# Antibody Fv variants against the mRNA interferase RelE/StbE

The target is the mRNA interferase RelE/StbE from Pasteurellaceae.

Target sequence, possibly one domain of the protein: MTYSLVLSSTFTKMFKRIDIRQGERILAFLLDNIDGCEDPRAHGKQLKGELRDKWSYRIGDYRVLASIDDGVVTVTATEVDHRKQVYKRR

Starting Fv, numbered sequentially along each chain: VH: EVQLVQSGAEVKKPGESLNISCKASGYNFTKNTIAWVRQLPGKGLEWMGIIYPEVGYTRYSPSFQGQVTISADKSISTAYLQWRSLKASDSAVYYCARRIRREKALDLWGRGTLVTVSS VL: QSVLTQPPSVSGAPGQRVTISCAGSSSNIGDDTKVYWYQQLPGTAPKLLIYGNDKRPSGVPDRFSGSKSGTSASLAITGLQAEDEADYYCQSYDGSLSFNLVFGTGTKVTVL

A model of the two together, with the target as the first chain:
Amino acid sequence: MTYSLVLSSTFTKMFKRIDIRQGERILAFLLDNIDGCEDPRAHGKQLKGELRDKWSYRIGDYRVLASIDDGVVTVTATEVDHRKQVYKRR
Amino acid sequence: EVQLVQSGAEVKKPGESLNISCKASGYNFTKNTIAWVRQLPGKGLEWMGIIYPEVGYTRYSPSFQGQVTISADKSISTAYLQWRSLKASDSAVYYCARRIRREKALDLWGRGTLVTVSS
Amino acid sequence: QSVLTQPPSVSGAPGQRVTISCAGSSSNIGDDTKVYWYQQLPGTAPKLLIYGNDKRPSGVPDRFSGSKSGTSASLAITGLQAEDEADYYCQSYDGSLSFNLVFGTGTKVTVL
């Protein structure tokens, strides 16, 4: 059982603001480690508090927030930004 | 079926602009990447650049950075290779190829677009 | 300016075995990298022949095989046939990211 990666429209808009070298690293991580993986939770950390239904992947100084839906076997990357900016959006 | 259809051969003069296209059908265009490859007459394959259409991310080979523009239009499943000002040395066959997401193989190729630039 | 080095040509008689080398460096052919091979018949677009070092797509005969060792890869053609006369290219990715493609210099196979 392998998970499919989906990039949300919000993620796509935020991604366009990221420096091209950092964007390359973020895309490589998602495509190489998350899309088609058997355990998307092994690559990240569950967030706490009001965001406890979300998972976070760290790529350098950047974070990708994601929802993991086991029912449809999908990881949806919902946000990406510098670590301070991502956590401010609750 | 699953295919990449490239625009037709071009005969151009130096200094003219050109936009050649690569239309995908039969698969999820935005989830895979498109590579552009040049082949000069009698020579080997040269990677020019790659685009990931979902986010518009492009990476150019250093030899082609600033020489061409690679872009995509997701609404019509089409990738583009563009010149602002052609040179005679741009005479070549240009291929587009799909890179499949997980194996990263160039498993589907267009038939090529012959570009001839002459006075 | 990464490049994968291949011999310019190899030849063999029908039925024989030929091999094509593809020499790289640790940055483009290493333990965790994958090597790909493409066949280009005269006047046609390239076609994927081998992926993931040694795997054949559907429709590619088992007389084509790939291997990788150290910083080099090899394509073998056994039972050489006239239709195998073509140009062959190896390809890999330079560095750890999958966006920076590198092609080999190409090898012309001639069937005698």

All structures and effects here are computed rather than measured, with each effect resting on how a structure prediction model rates the interface.

1. Heavy E54D in CDR-H2 and heavy R102N in CDR-H3 are predicted to destabilize the complex relative to the starting design, which remains the reference. There, heavy E54 lies against target L7, while heavy R102 forms a salt bridge with target D35 and touches target G36. Both changes shorten a side chain, and asparagine also removes a positive charge. Lost reach toward the target loop is a possible cause, but the variant cannot be placed reliably and neither change is isolated.

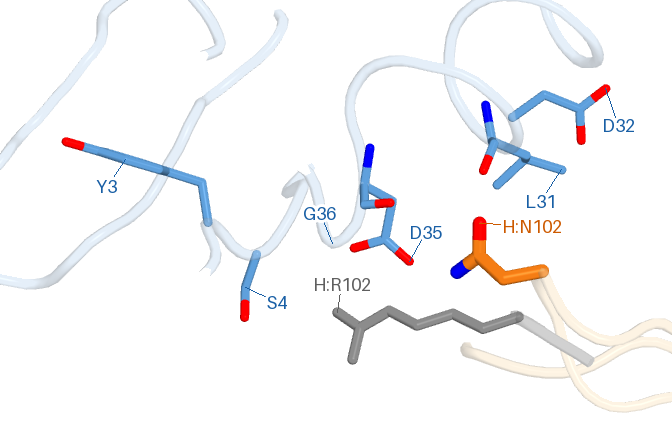
Heavy R102N is laid onto the reference pose near target D32, D35 and G36, with the old side chain gray, the new one orange and target residues blue. In every panel, a dashed line is a polar contact in that particular model; a bond that most other predictions lack is treated as absent in the text.

2. Heavy K31G in CDR-H1 and heavy Y52R in CDR-H2 are strongly disfavored by the calculation and are dropped. In the reference, heavy K31 hydrogen-bonds to the backbone of target L5, and heavy Y52 covers L27 and L31 on a target helix. The variant has no dependable pose. Removing the lysine side chain may hurt, as may putting a charge where an aromatic ring meets leucines.

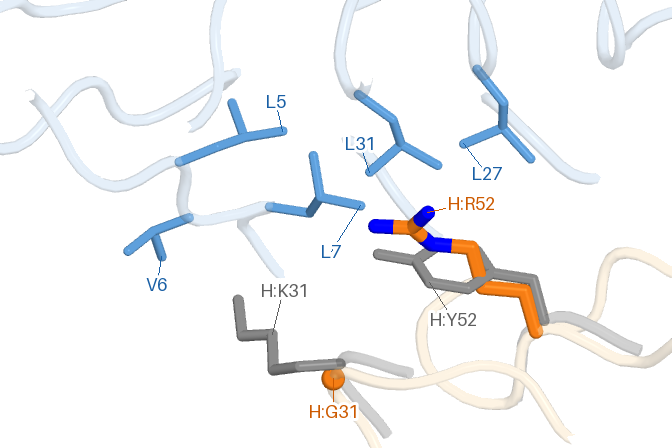
Heavy Y52R and K31G are laid onto the reference pose beside target L5, L7, L27 and L31.

3. With heavy R101Y in CDR-H3 and light S98K in CDR-L3, the modelled interface deteriorates, so the reference stands. Heavy R101 rests on target L31 and pairs its charge with target D35, whereas light S98 only grazes target D32. Tyrosine cannot make that salt bridge, which may account for the loss, although the new contacts are uncertain and the lysine could contribute.

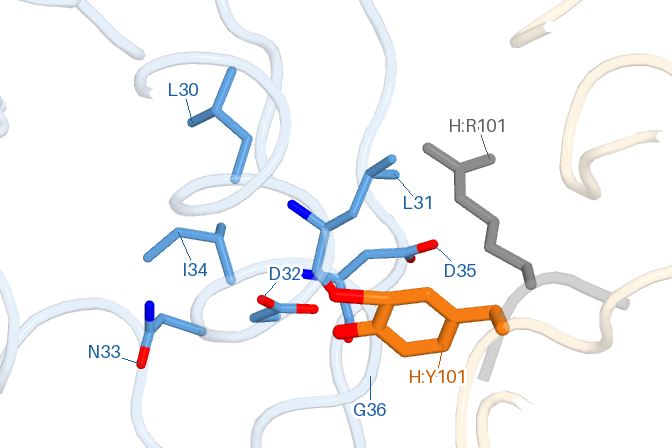
Heavy R101Y is shown with target L31, D32, D35 and their neighbors.

4. Heavy V55L and Y57F, both in CDR-H2, are predicted to boost binding greatly. At heavy 55, valine meets target F15 and L27; the longer leucine keeps both and also reaches target L7 and T12. At heavy 57, phenylalanine gives up the tyrosine's hydrogen bond to target E24 but still sits against target F15, I20, E24 and L27. Heavy R59 and R101 lose some packing. Fuller coverage of the hydrophobic patch probably outweighs these losses, though the credit belongs to the pair. This variant becomes the reference.

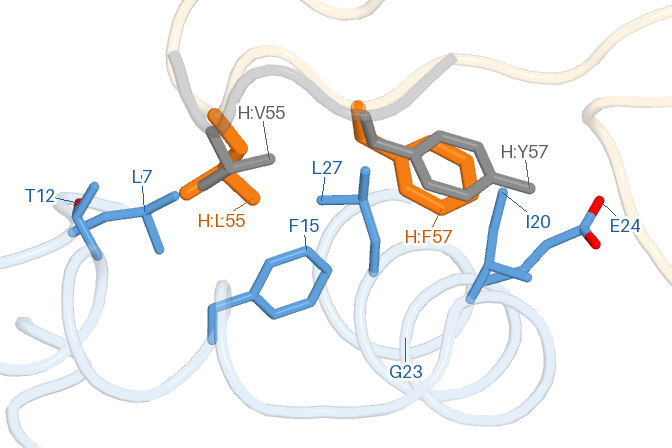
Heavy V55L and Y57F appear among target L7, T12, F15, I20, E24 and L27.

5. Combining heavy F57P with heavy R102K is predicted to destabilize the complex severely, and neither change is kept. The reference has heavy F57 against target F15, I20, E24 and L27, and heavy R102 against target D35 and G36. No trustworthy arrangement emerges for the variant. Proline removes the aromatic surface and may distort CDR-H2, while lysine keeps the charge but lacks arginine's broad hydrogen-bonding head.

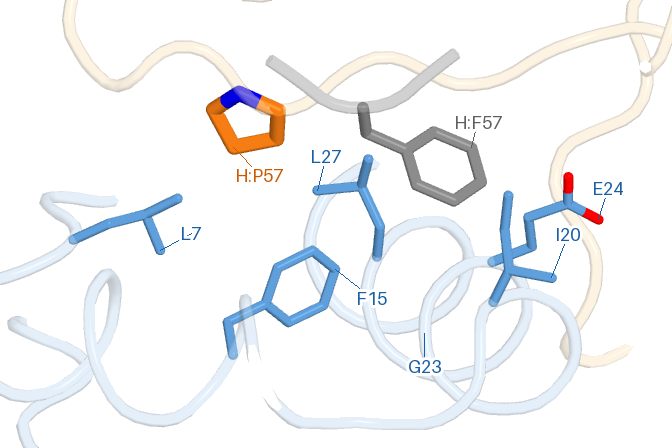
Heavy F57P is drawn with target F15, I20, E24 and L27.

6. The calculation favors heavy G56D in CDR-H2 together with light L97S in CDR-L3, and both enter the reference. Light L97 leans on target E24 and R25, whereas serine hydrogen-bonds to target E24, plausibly a better match for this charged spot. Heavy 56 has no persistent target contact as either residue, so any effect there is probably indirect. Elsewhere, heavy R59 gains packing with target E24 and heavy K104 with target D32, while heavy K31 loses its bond to the target L5 backbone.

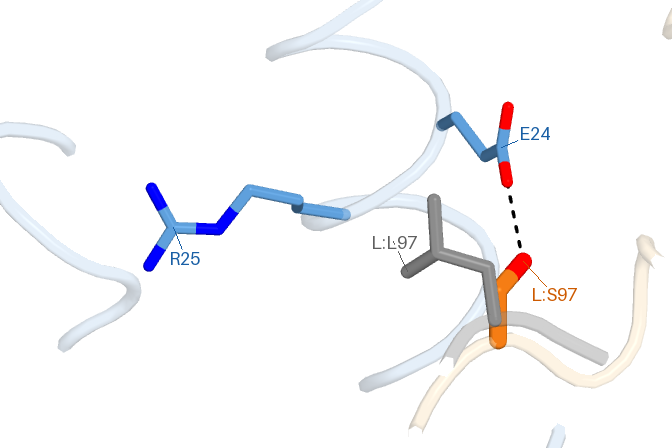
Light L97S is shown beside target E24 and R25.

7. Heavy Y52T with heavy R99H in CDR-H3 is predicted to diminish binding sharply, leaving the reference as it is. Heavy Y52 spans target L27 and L31, but threonine scarcely reaches even L27. Heavy R99 only brushes target L31, and histidine makes no lasting contact. Heavy R102 also loses its hold on target D35 and hydrogen-bonds to target T2 instead. Together with variant 2, this suggests that the target leucines need a broad ring over them, though neither variant changes heavy Y52 alone.

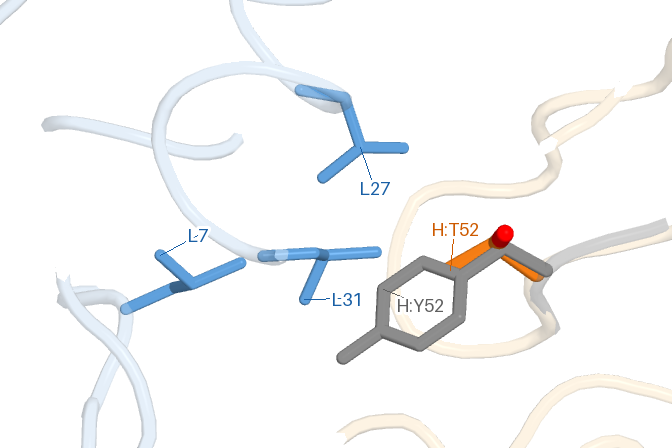
Heavy Y52T appears with target L7, L27 and L31.

8. Heavy T33L in CDR-H1 and heavy T58I in CDR-H2 leave the modelled interface about as good as before and are not adopted. At heavy 33, leucine just reaches target L31, where threonine has no regular partner. Heavy 58 skims target I20 as either residue. Heavy R101 gains contacts with target L5 and L31, while heavy Y52, F57 and R59 lose some packing, so the shifts may cancel.

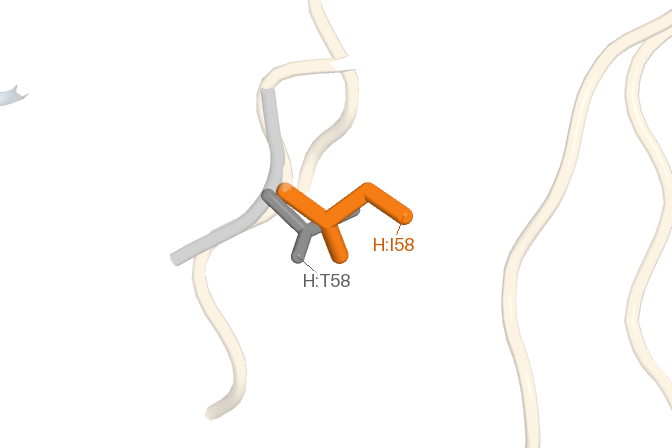
Heavy T58I is shown with no target residue near enough to draw.

9. With heavy L55I and light F99V in CDR-L3, the modelled interface deteriorates markedly, and the reference is retained. Isoleucine at heavy 55 keeps target F15 and L27 but loses target L7 and T12, much like the original valine. Branching next to the backbone seems to limit reach here. Light F99 lies across target E24, L27 and A28, of which valine keeps only E24. The salt bridge from heavy R102 and the hydrogen bond from light S97 also disappear. Reduced hydrophobic coverage at either changed site could explain the result.

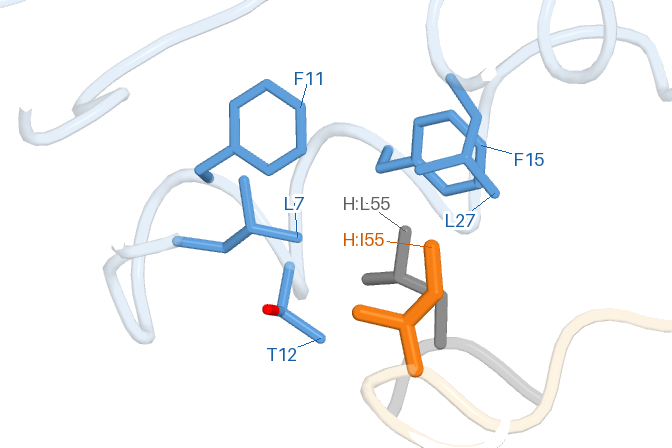
Heavy L55I is drawn among target L7, F11, T12, F15 and L27.

10. Heavy R99L and K104R, both in CDR-H3, have little effect on predicted binding and are not carried forward. Arginine at heavy 104 preserves the lysine's salt bridge to target D32, though not its packing, and leucine at heavy 99 gives up only a marginal touch on target L31. Heavy R102 loses its salt bridge to target D35, while heavy K31 and R101 regain contacts. That particular bridge therefore appears dispensable.

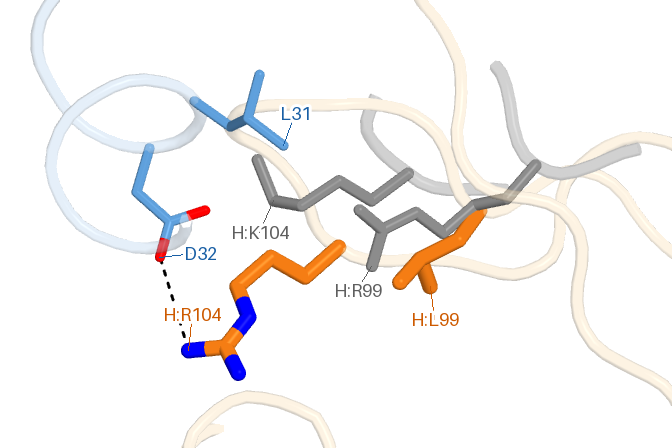
Heavy K104R and R99L are shown near target L31 and D32.

11. Heavy N32R in CDR-H1 and heavy E54G are predicted to stabilize the complex, making this variant the reference. Heavy 32 has no consistent target contact before or after, and glycine at heavy 54 gives up the glutamate's contact with target L7, so the local contacts do not explain the gain. Farther away, heavy R99 gains a salt bridge to target D32, heavy K104 loses packing there, and heavy R102 reaches target C37 while losing its bridge to target D35. Loop adjustment, or a more positive binder facing an acidic surface, may be responsible.

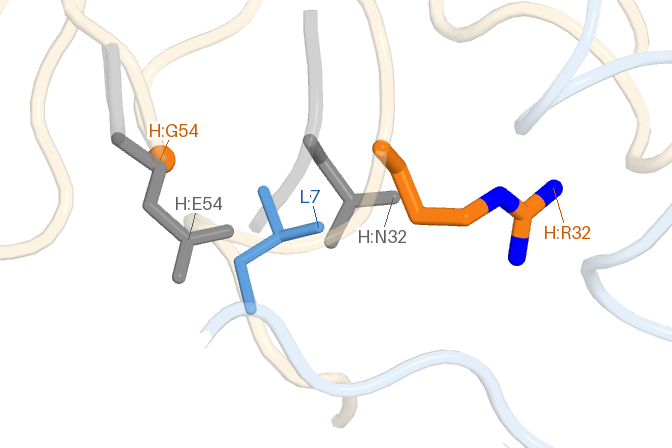
Heavy E54G and N32R appear with target L7.

12. The calculation is essentially indifferent to heavy K104R paired with light N100Y in CDR-L3, so the reference stays. Either basic residue at heavy 104 pairs with target D32, and light 100 does not engage the target steadily in either form. New hydrogen bonds from heavy R102 to the target D32 backbone, and from the light S98 backbone to target E24, bring no evident benefit.

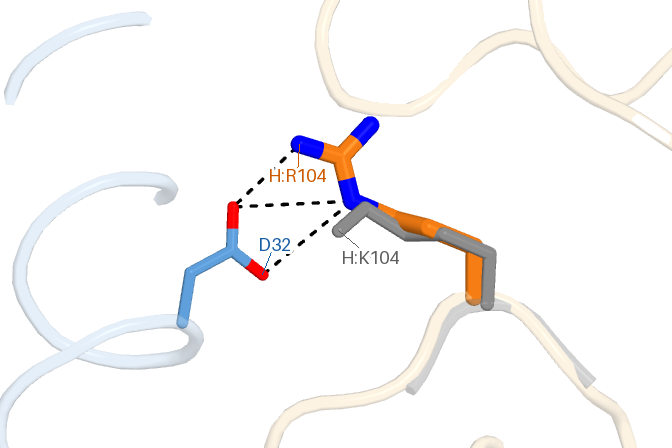
Heavy K104R is shown beside target D32.

13. Heavy T58I and K104R together leave the predicted stability of the complex about the same, and both are set aside. Isoleucine, like threonine, makes only glancing contact with target I20, and the salt bridge from heavy 104 to target D32 persists. Light S98 adds contact with target E24. Both changed positions appear tolerant of these replacements.

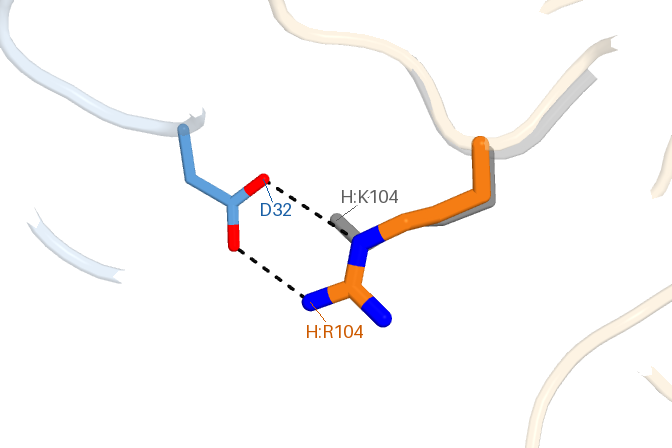
Target D32 is drawn with the heavy K104R change.

14. Heavy K104R with light P57L in CDR-L2 is neutral in the calculation and does not replace the reference. Light 57 has no sustained target contact as proline or leucine. Arginine at heavy 104 again keeps the bridge to target D32, whose backbone gains a hydrogen bond from heavy R102. Charge seems to matter more than shape at heavy 104, although no uncharged residue is tested there.

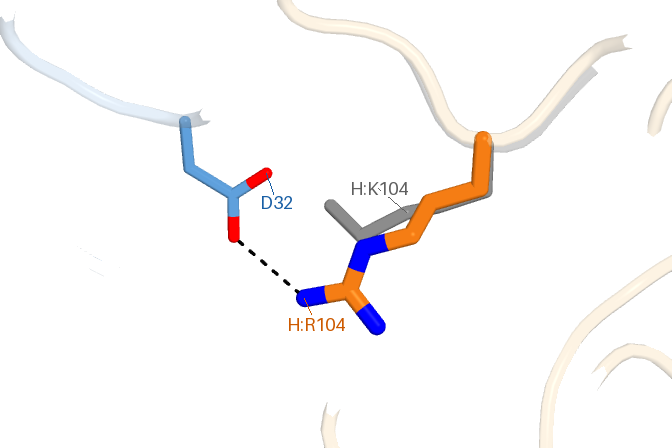
The close-up shows heavy K104R and target D32.

15. Heavy R101Y and light F99S are predicted to diminish binding greatly and are rejected. Heavy R101 bonds to the target Y3 backbone and forms a salt bridge with target D35; tyrosine trades both for contact with target L31. Light F99 covers target E24, L27, A28 and L31, whereas serine engages only E24, adding hydrogen bonds there. Heavy L55 also loses target L27, and heavy R99 its bridge to target D32. The new contacts apparently cannot replace the lost aromatic packing and charge pairing, though the two changes cannot be separated.

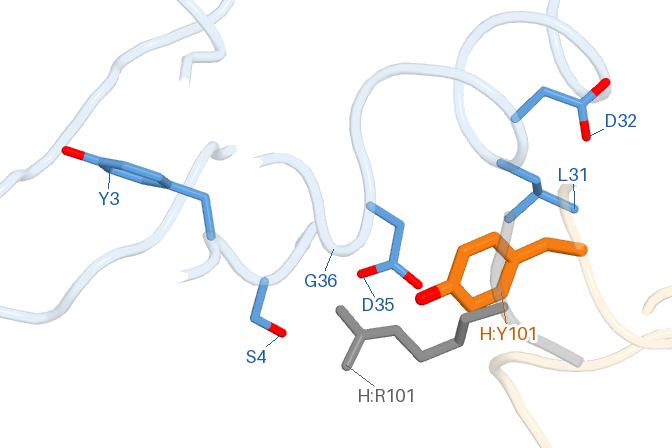
Heavy R101Y appears with target Y3, L31, D32 and D35.

The best design overall is variant 11, which carries heavy N32R, E54G, V55L, G56D and Y57F, plus light L97S. The calculation strongly favors it over the starting design and models its interface with confidence.

Final sequence: VH: EVQLVQSGAEVKKPGESLNISCKASGYNFTKRTIAWVRQLPGKGLEWMGIIYPGLDFTRYSPSFQGQVTISADKSISTAYLQWRSLKASDSAVYYCARRIRREKALDLWGRGTLVTVSS VL: QSVLTQPPSVSGAPGQRVTISCAGSSSNIGDDTKVYWYQQLPGTAPKLLIYGNDKRPSGVPDRFSGSKSGTSASLAITGLQAEDEADYYCQSYDGSSSFNLVFGTGTKVTVL

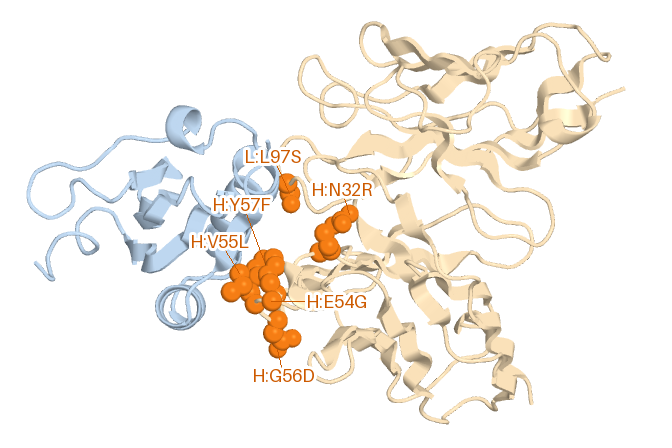
The whole final complex is shown with the target pale blue, the binder pale orange and the side chains that differ from the start as orange spheres.

The predictions favor a binder that covers the target's hydrophobic patch with large, mostly nonpolar side chains. Leucine at heavy 55 reaches target L7, F11, T12, F15 and L27, and phenylalanine at heavy 57 lies against target F15, I20, G23, E24 and L27. The aromatic rings of heavy Y52 and light F99 both meet target L27 and L31.

Around this core, the predictions favor basic residues facing the target's acids: heavy R59 at target E24, heavy R99 and K104 at target D32, and heavy R101 at target D35. Heavy 104 accepts arginine equally well, and heavy R102 lies along target D35 to C37 without needing a salt bridge. Small polar residues suit light 97 and 98, where serines hydrogen-bond to target E24 and D32, while heavy K31 bonds to the target L5 backbone.

The calculation disfavors variants that remove the aromatic ring at heavy 52, heavy 57 or light 99, put a β-branched residue at heavy 55, or replace arginine at heavy 101 or 102. Because every change is tested with a partner, these preferences for single positions remain inferences.